# Antibody variants against a STAS protein

The target is sulfate transporter/antisigma-factor antagonist STAS from Pseudomonadota: MTVNQSGSCVTMIFRDNDKIIVQGPVTIDNVVLLTQNGIALFEDQPLTIDLEKVSEVDSTIISMLLEWLRATRKHAHTLQFVNMPSSLISLIQLYGMAELIPLSVSPVIDQGSSLI

The starting antibody Fv, numbered sequentially along each chain: VH: EVQLVESGGGLVQPGGSLRLSCAASGFYFEYLQMNWVRQAPGKGLEWVGEIGNEDNGGTTHYAESVKGRFTISRDDSKNSLYLQMNSLKTEDTAVYYCARKGFLVSDKDGSPIEKKPWGQGTTVTVSS VL: DIVMTQTPLSLSVTPGQPASISCKSSQSLLDLNGNTDLNWVLQKPGQSPQRLIYEVSNRLSGVPDRFSGSGSGTDFTLKISRVEAEDVGVYYCMQSLEFMTFGQGTKLEIK

Here is the predicted structure of the unmutated complex.
């Protein structure tokens, strides 16, 4: 498990049956290791990655998601992200990546928002 | 299904050569570091060496007991790991295991399990 | 290389009695993240090795709570509070901080 340089909560990535769970901050300090550890959990089956418990993000998380998509496409498997935090959805939209990164179907707390 | 299957073991004379293979399936082999581990009859487990993944450039490291005699290679297009063993000695007699770095996954109760870090092994006998 | 030293190398235990295995490493197993890379592995007769405990004290799924790991720095212990017939096999401590090295193994038998 990777410990954030801040010394606070440890970011974890683990497999729960057919889901992969990401828990904790995803920032420049840990994103490379998290990307590698995530792929190590990938198997020859459709994958769902649950981002509900991601607590902090910066723009580097997009590189992680894209690399995971690239790896699963190389192996001809589908990858689905679910329960994205609203801050992550905003980053994906800001960088114009909504067409490249499949978005989850989640309840929208702010009814004025539209998810593509 | 995650699988690691070793093959190529057999009887060989001291000074001879043998090549072991490990066929991997069910996971993204090219992204993982791989290892060889051996166990001599009646003895404990001994790490033989490792080979890194594509991002590492396939860097190898070996136990001192096999340096200069054994070579680890991989073919990611065939999901295969290899161990070339040269100048074999009687003390190289062992069951050889292909190993990936074990990864903890949660079972449905949240408890960690380790998915298949080892193959079943292939036996090498070095004898006159 | 990191050398792992186990004692005892053999245990013969009456069922229901406790067992204790010691492991010493030649150097600290503390990684840069503050985790201690000490594992306990069991090889039952005729089977491949299986990890029981990771990071000193954490049991994997399906490992009975009669197994407990402890220790810090370079000194570690695996305890079995009540040995059962299914516990027979060879126990190894293992580190994978630098490469991968195993203790000599401790053969557990029922007497």

All structures here, and all verdicts on binding, are computed rather than measured.

## The CDR-H3 loop

Does heavy-chain F103V improve binding to the target?

Yes, predicted binding improves. The phenylalanine rests against target A40, whereas the valine has no lasting contact and the antibody shifts its pose. The smaller side chain may let the loop settle more comfortably. This variant becomes the template, the best design so far, on which further substitutions are made.

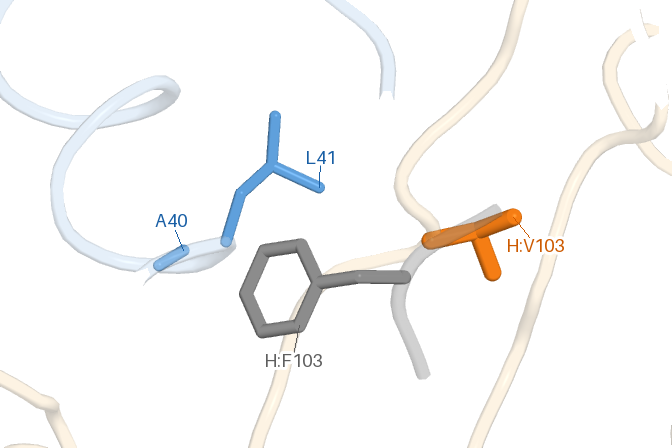
Heavy-chain F103V, with the old side chain in gray, the new one in orange, and target A40 and L41 in blue. Throughout, dashed lines are the polar contacts of just the one model drawn; the text counts only contacts that most of the models share.

Would you agree that heavy-chain S106A + light-chain S57A binds better than the template?

No, it is predicted to be about equal, so the template stays. Heavy-chain position 106 trades contact with target F14 for contact with D16 and a backbone hydrogen bond to R15, which needs no serine hydroxyl. Light-chain position 57, in CDR-L2, has no steady partner either way.

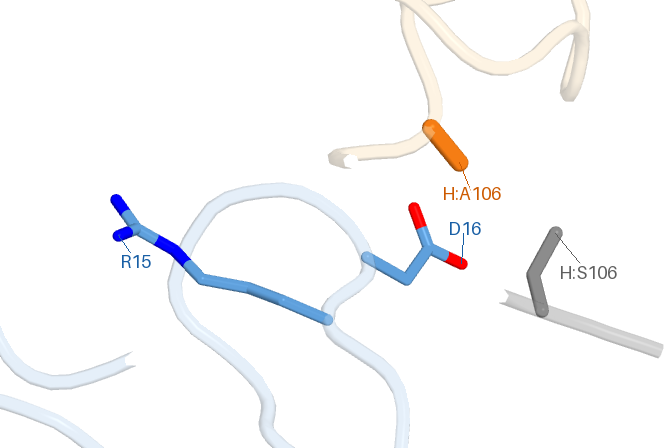
Heavy-chain S106A beside target R15 and D16, with the old binder overlaid on the new pose.

## The CDR-H1 loop

What does heavy-chain E30M + S111A do to binding?

It greatly impairs predicted binding. The glutamate forms a salt bridge with target K74 and a hydrogen bond with H75, while uncharged methionine only grazes K74. Contacts with target E43 and D44 also disappear. Heavy-chain position 111 has no regular contact before or after, so the lost charge is the likelier cause, though the pair does not isolate it.

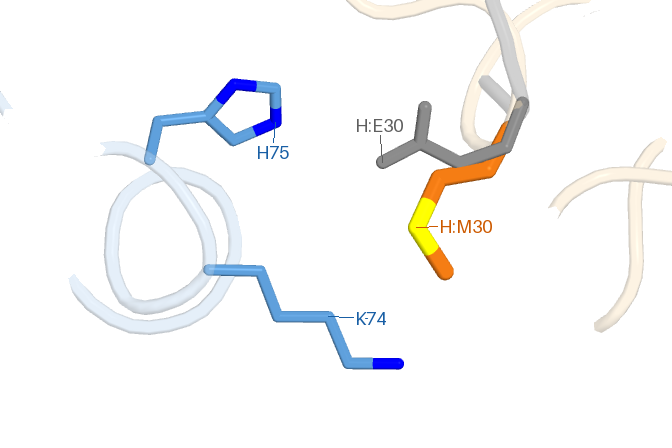
Heavy-chain E30M with target K74 and H75.

Would you expect heavy-chain Y28W to destabilise the complex?

Yes, the complex is likely much less stable. The tyrosine sits in a pocket formed by target I39, F42, A71, T72, H75 and H77. With tryptophan, the antibody cannot be placed reliably, so its contacts are unknown. The double ring may be too large for the pocket.

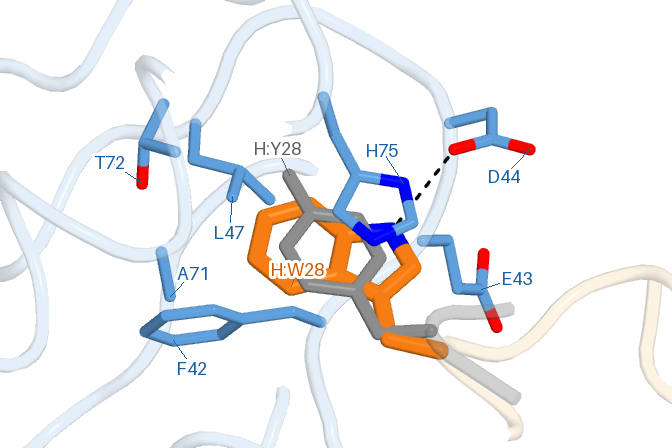
Heavy-chain Y28W among target residues including F42, A71, T72 and H75.

Where does heavy-chain Y28V land relative to the template?

Far below it in predicted binding. Valine still touches target I39, F42, A71 and H75, but no longer reaches T72 or H77. The pose moves, and although heavy-chain Y31 gains a hydrogen bond to target E67, heavy-chain E30 loses its salt bridge. Being hydrophobic is apparently not enough for this pocket.

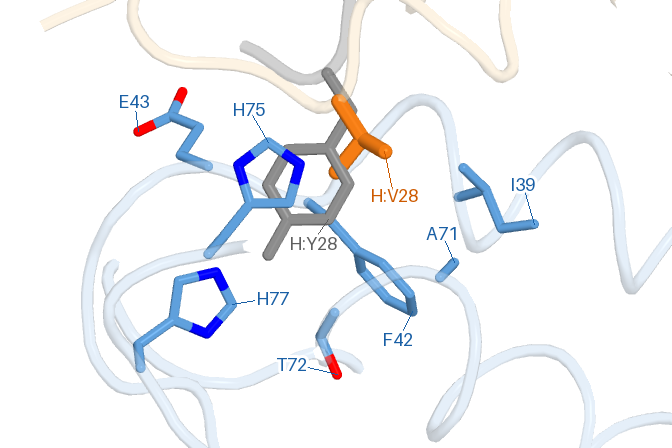
Heavy-chain Y28V with target residues including I39, F42, A71 and H77.

Does heavy-chain G26Y + S106Y improve binding?

No, the predicted effect is roughly neutral, and neither substitution is kept. Heavy-chain Y26 retains glycine's backbone hydrogen bond with target D44, adding packing against E43 and D44 and a hydrogen bond to Q45. Heavy-chain Y106 touches target F14, as serine does. Extra contacts need not mean a better design.

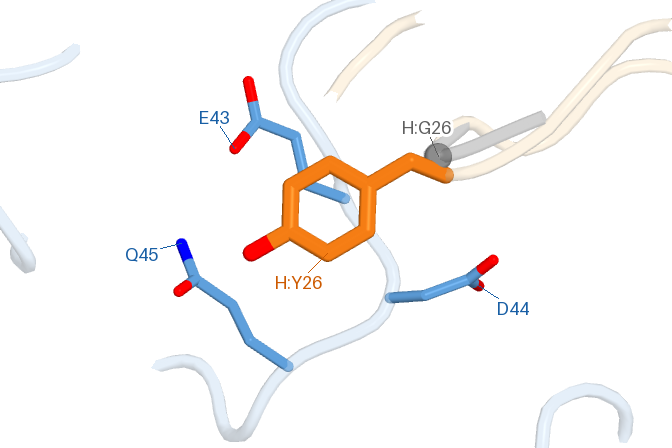
Heavy-chain G26Y beside target E43, D44 and Q45.

## The heavy-chain loops around the target's helices

Is it fair to call heavy-chain L104V a better binder than the template?

Yes, it is predicted to bind better, and it becomes the template. The CDR-H3 leucine only brushes target L41, and valine has no steady contact. Nearby, however, heavy-chain R100 and S106 gain hydrogen bonds to the backbone of target A40 and N17, respectively, and heavy-chain K115 packs against target E43. The shorter side chain may help its neighbours seat.

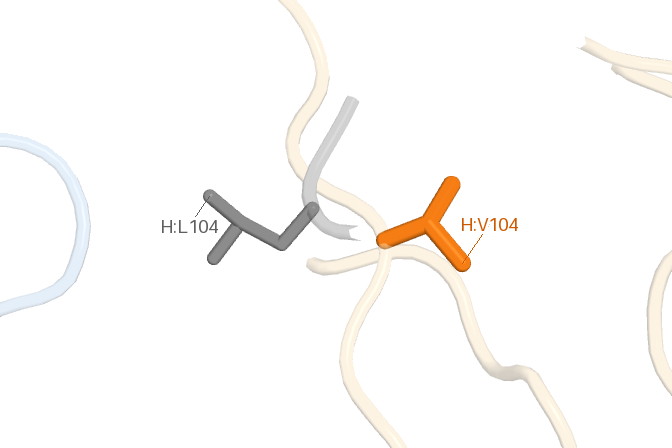
Heavy-chain L104V, with the old binder overlaid on the new pose.

How does heavy-chain Y28R + R100V affect binding?

It severely weakens predicted binding, leaving no trustworthy pose. In the template, the tyrosine fills its pocket and hydrogen-bonds to target H77, while heavy-chain R100 bonds to the backbone of target A40. A charge in that largely nonpolar pocket could hurt, as could a valine side chain unable to hydrogen-bond. Their effects cannot be separated.

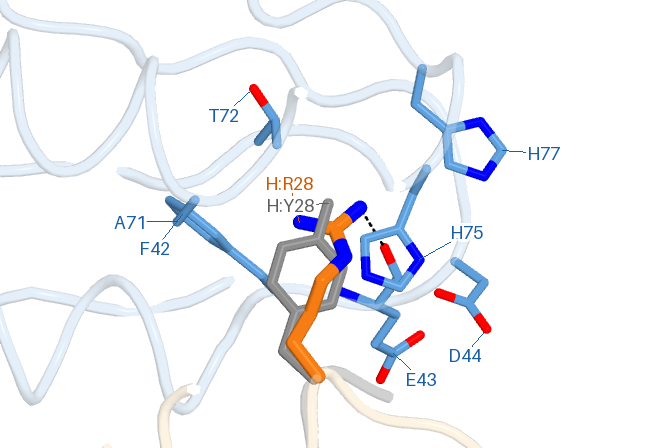
Heavy-chain Y28R among target residues including F42, A71, H75 and H77.

Is heavy-chain Y31L likely to destabilise the complex?

Yes, the predicted loss is large. Leucine touches target I39 and A71 just as tyrosine does, but the antibody repositions. Heavy-chain Y28 loses target I39, heavy-chain E30 stops packing against target H75, and heavy-chain R100 loses its hydrogen bond. The tyrosine may brace the orientation these contacts need.

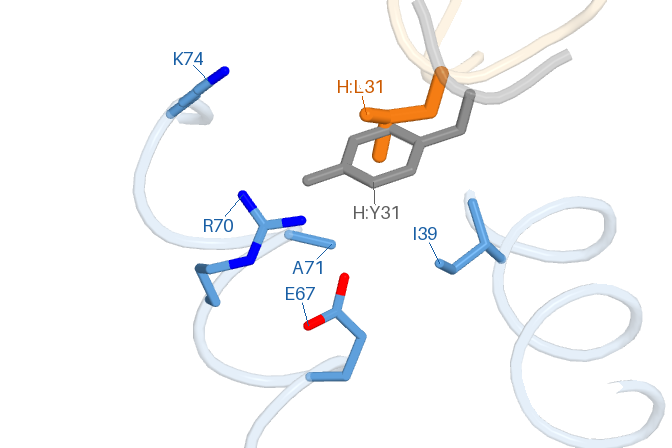
Heavy-chain Y31L with target I39, E67, R70, A71 and K74.

Where does heavy-chain V103W stand against the template?

Below it, the prediction says. Valine lightly touches target A40 and L41, whereas tryptophan presses on A40 and the pose changes. Both aromatics tried here fare worse than valine, suggesting that bulk keeps the loop from lying well against this helix.

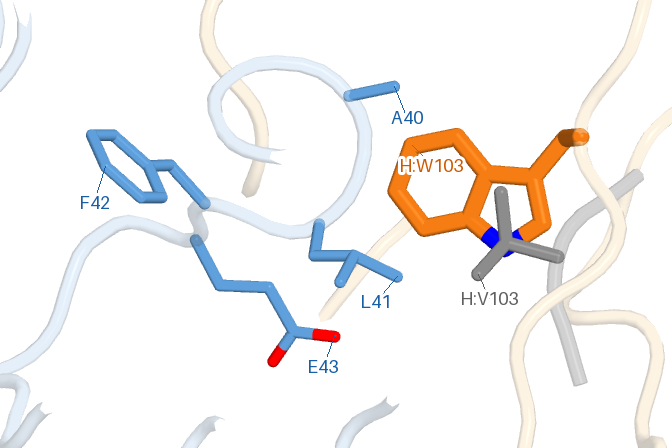
Heavy-chain V103W beside target A40, L41, F42 and E43.

Does heavy-chain Y28N strengthen binding?

No, it makes predicted binding worse. Asparagine gives up most of tyrosine's packing, although it hydrogen-bonds to target H75 and the backbone of A71. Elsewhere, heavy-chain E30 loses target H75, while heavy-chain D55 gains a salt bridge with target R70. The new polar contacts may partly offset the missing ring.

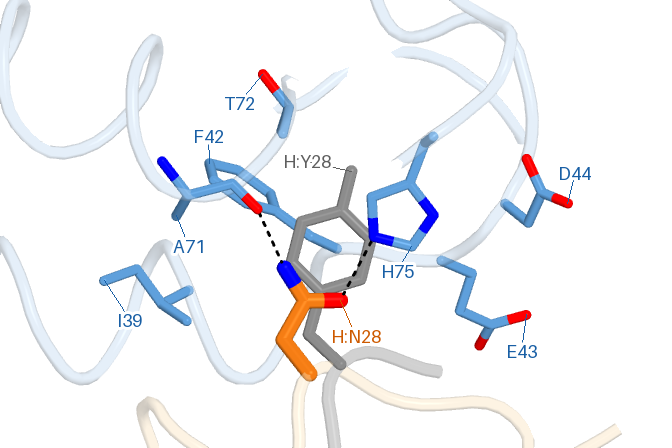
Heavy-chain Y28N with target residues including I39, F42, A71 and H75.

Would you agree that heavy-chain E30D + K108L outperforms the template?

Yes, its modelled binding is better, and it becomes the template. The shorter aspartate keeps the salt bridge to target K74 and the hydrogen bond to H75. In CDR-H3, leucine lies against target N17, which lysine scarcely reaches. Heavy-chain V103 also settles onto target L41, and light-chain N33 gains a backbone hydrogen bond with target T11. Neither substitution can be credited alone.

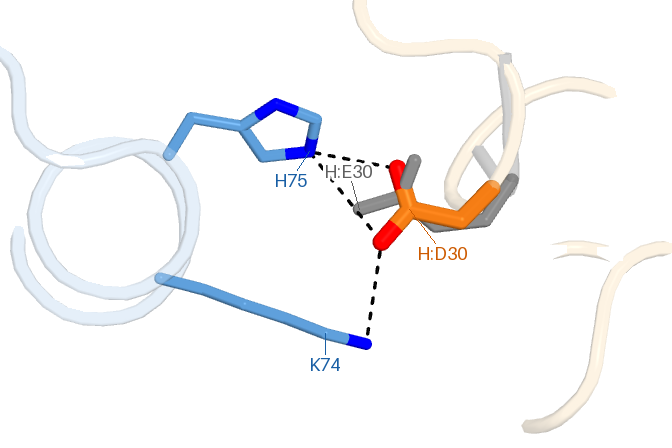
Heavy-chain E30D with target K74 and H75.

What effect does heavy-chain L32F have on binding?

It sharply reduces predicted binding. This CDR-H1 leucine rests on target I39, while phenylalanine meets A40 in a shifted pose. Despite some new contacts, heavy-chain R100 loses its bond to target A40 and heavy-chain V103 leaves target L41. The ring probably crowds this stretch of helix.

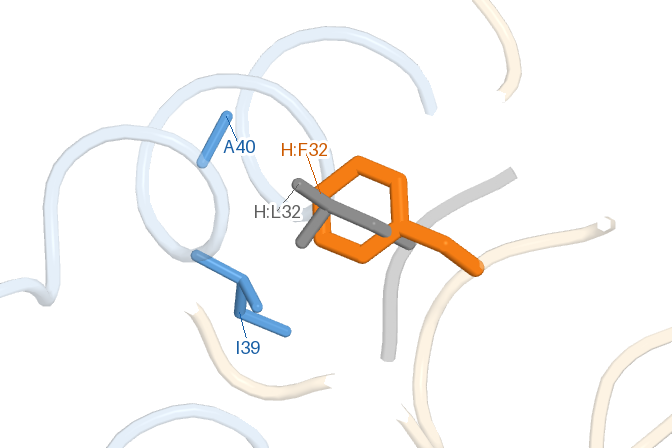
Heavy-chain L32F beside target I39 and A40.

## CDR-L1 and the heavy-chain contacts

Would you expect light-chain L32S to destabilise the complex?

No, stability likely stays about the same, and the template is retained. Both leucine and serine touch target N30 from CDR-L1. That polar loop residue seems not to need a large hydrophobic partner.

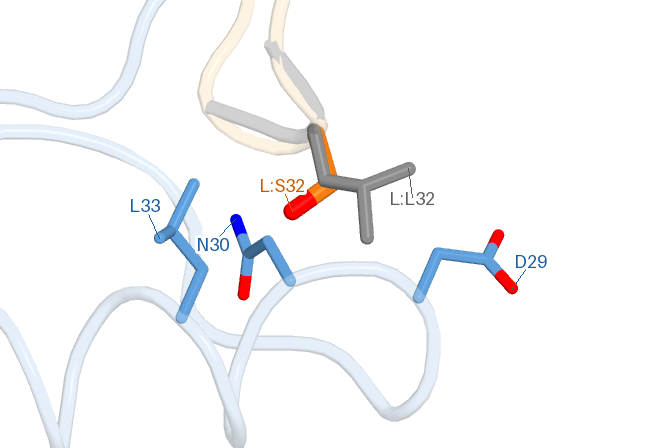
Light-chain L32S with target D29, N30 and L33.

Where does heavy-chain F27Y + light-chain N35L land relative to the template?

Far below it in the prediction. The asparagine hydrogen-bonds to the backbone of target T11, which leucine's side chain cannot do, and the leucine merely skims target T2. Heavy-chain position 27 makes only glancing contacts either way, but its neighbour Y28 loses target I39 and the bond to H77. Either substitution, or both, could be responsible.

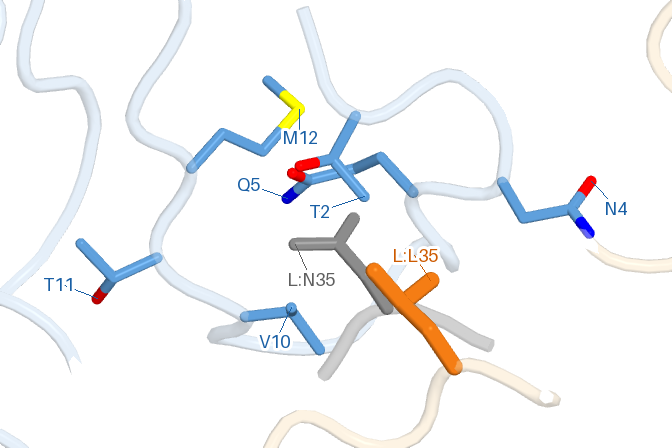
Light-chain N35L among target residues including T2, N4 and T11.

Does heavy-chain Y28F + K115R improve binding?

No, it is predicted to be roughly neutral, so the template stays. Phenylalanine preserves the pocket packing without the hydrogen bond to target H77. Arginine, like lysine, forms a salt bridge with target E43 while lying near the positive R15. The ring appears to matter more than its hydroxyl, though the two substitutions could mask each other.

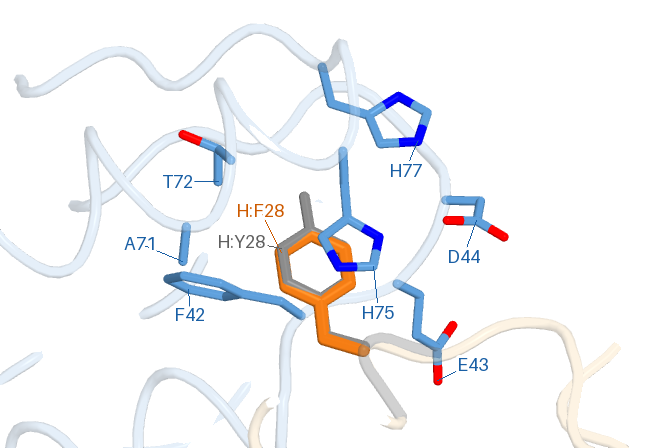
Heavy-chain Y28F with target residues including F42, E43, H75 and H77.

Is it fair to say that heavy-chain Y28A binds better than the template?

No, it is predicted to bind far worse. Where tyrosine fills the pocket, alanine makes only faint contact with target I39, F42, A71 and H75. Heavy-chain Y31 also exchanges target K74 for R70. A methyl group presumably leaves too much of the pocket empty.

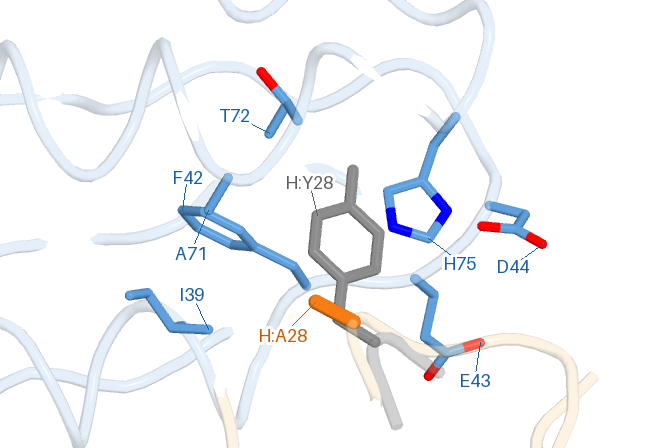
Heavy-chain Y28A among target residues including I39, F42, A71 and H75.

## The whole interface

The best design overall carries heavy-chain E30D + F103V + L104V + K108L, has a confidently modelled interface, and is predicted to bind far better than the start: VH: EVQLVESGGGLVQPGGSLRLSCAASGFYFDYLQMNWVRQAPGKGLEWVGEIGNEDNGGTTHYAESVKGRFTISRDDSKNSLYLQMNSLKTEDTAVYYCARKGVVVSDLDGSPIEKKPWGQGTTVTVSS VL: DIVMTQTPLSLSVTPGQPASISCKSSQSLLDLNGNTDLNWVLQKPGQSPQRLIYEVSNRLSGVPDRFSGSGSGTDFTLKISRVEAEDVGVYYCMQSLEFMTFGQGTKLEIK

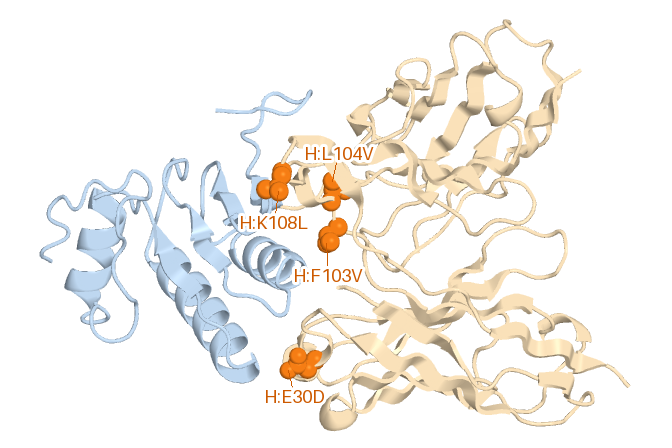
The final complex, with the target in pale blue, the binder in pale orange, and side chains that differ from the start as orange spheres.

What does this target want from a binder?

In the heavy chain, the predictions favor a single aromatic ring at position 28, tyrosine or probably phenylalanine, in the pocket around target I39, F42, A71 and H75. Beside it, they favor an acid at heavy-chain 30 facing target K74 and H75, with heavy-chain Y31 and L32 against target I39.

In CDR-H3, compact valines are preferred at positions 103 and 104, and leucine at 108 is favored at least alongside heavy-chain D30. The modelled polar contacts join heavy-chain R100 to target A40, heavy-chain K115 to target E43, the backbone of heavy-chain 106 to target R15 and N17, and light-chain N33 and N35 to target T11. Heavy-chain 26 and 106 and light-chain 32 appear tolerant of other side chains.

The predictions disfavor small or oversized residues at heavy-chain 28, leucine at 31, and aromatic bulk at 32 or 103. On the less certain evidence of paired substitutions, they also argue against arginine at heavy-chain 28, tyrosine at heavy-chain 27, and nonpolar replacements at heavy-chain 30 and 100 or light-chain 35.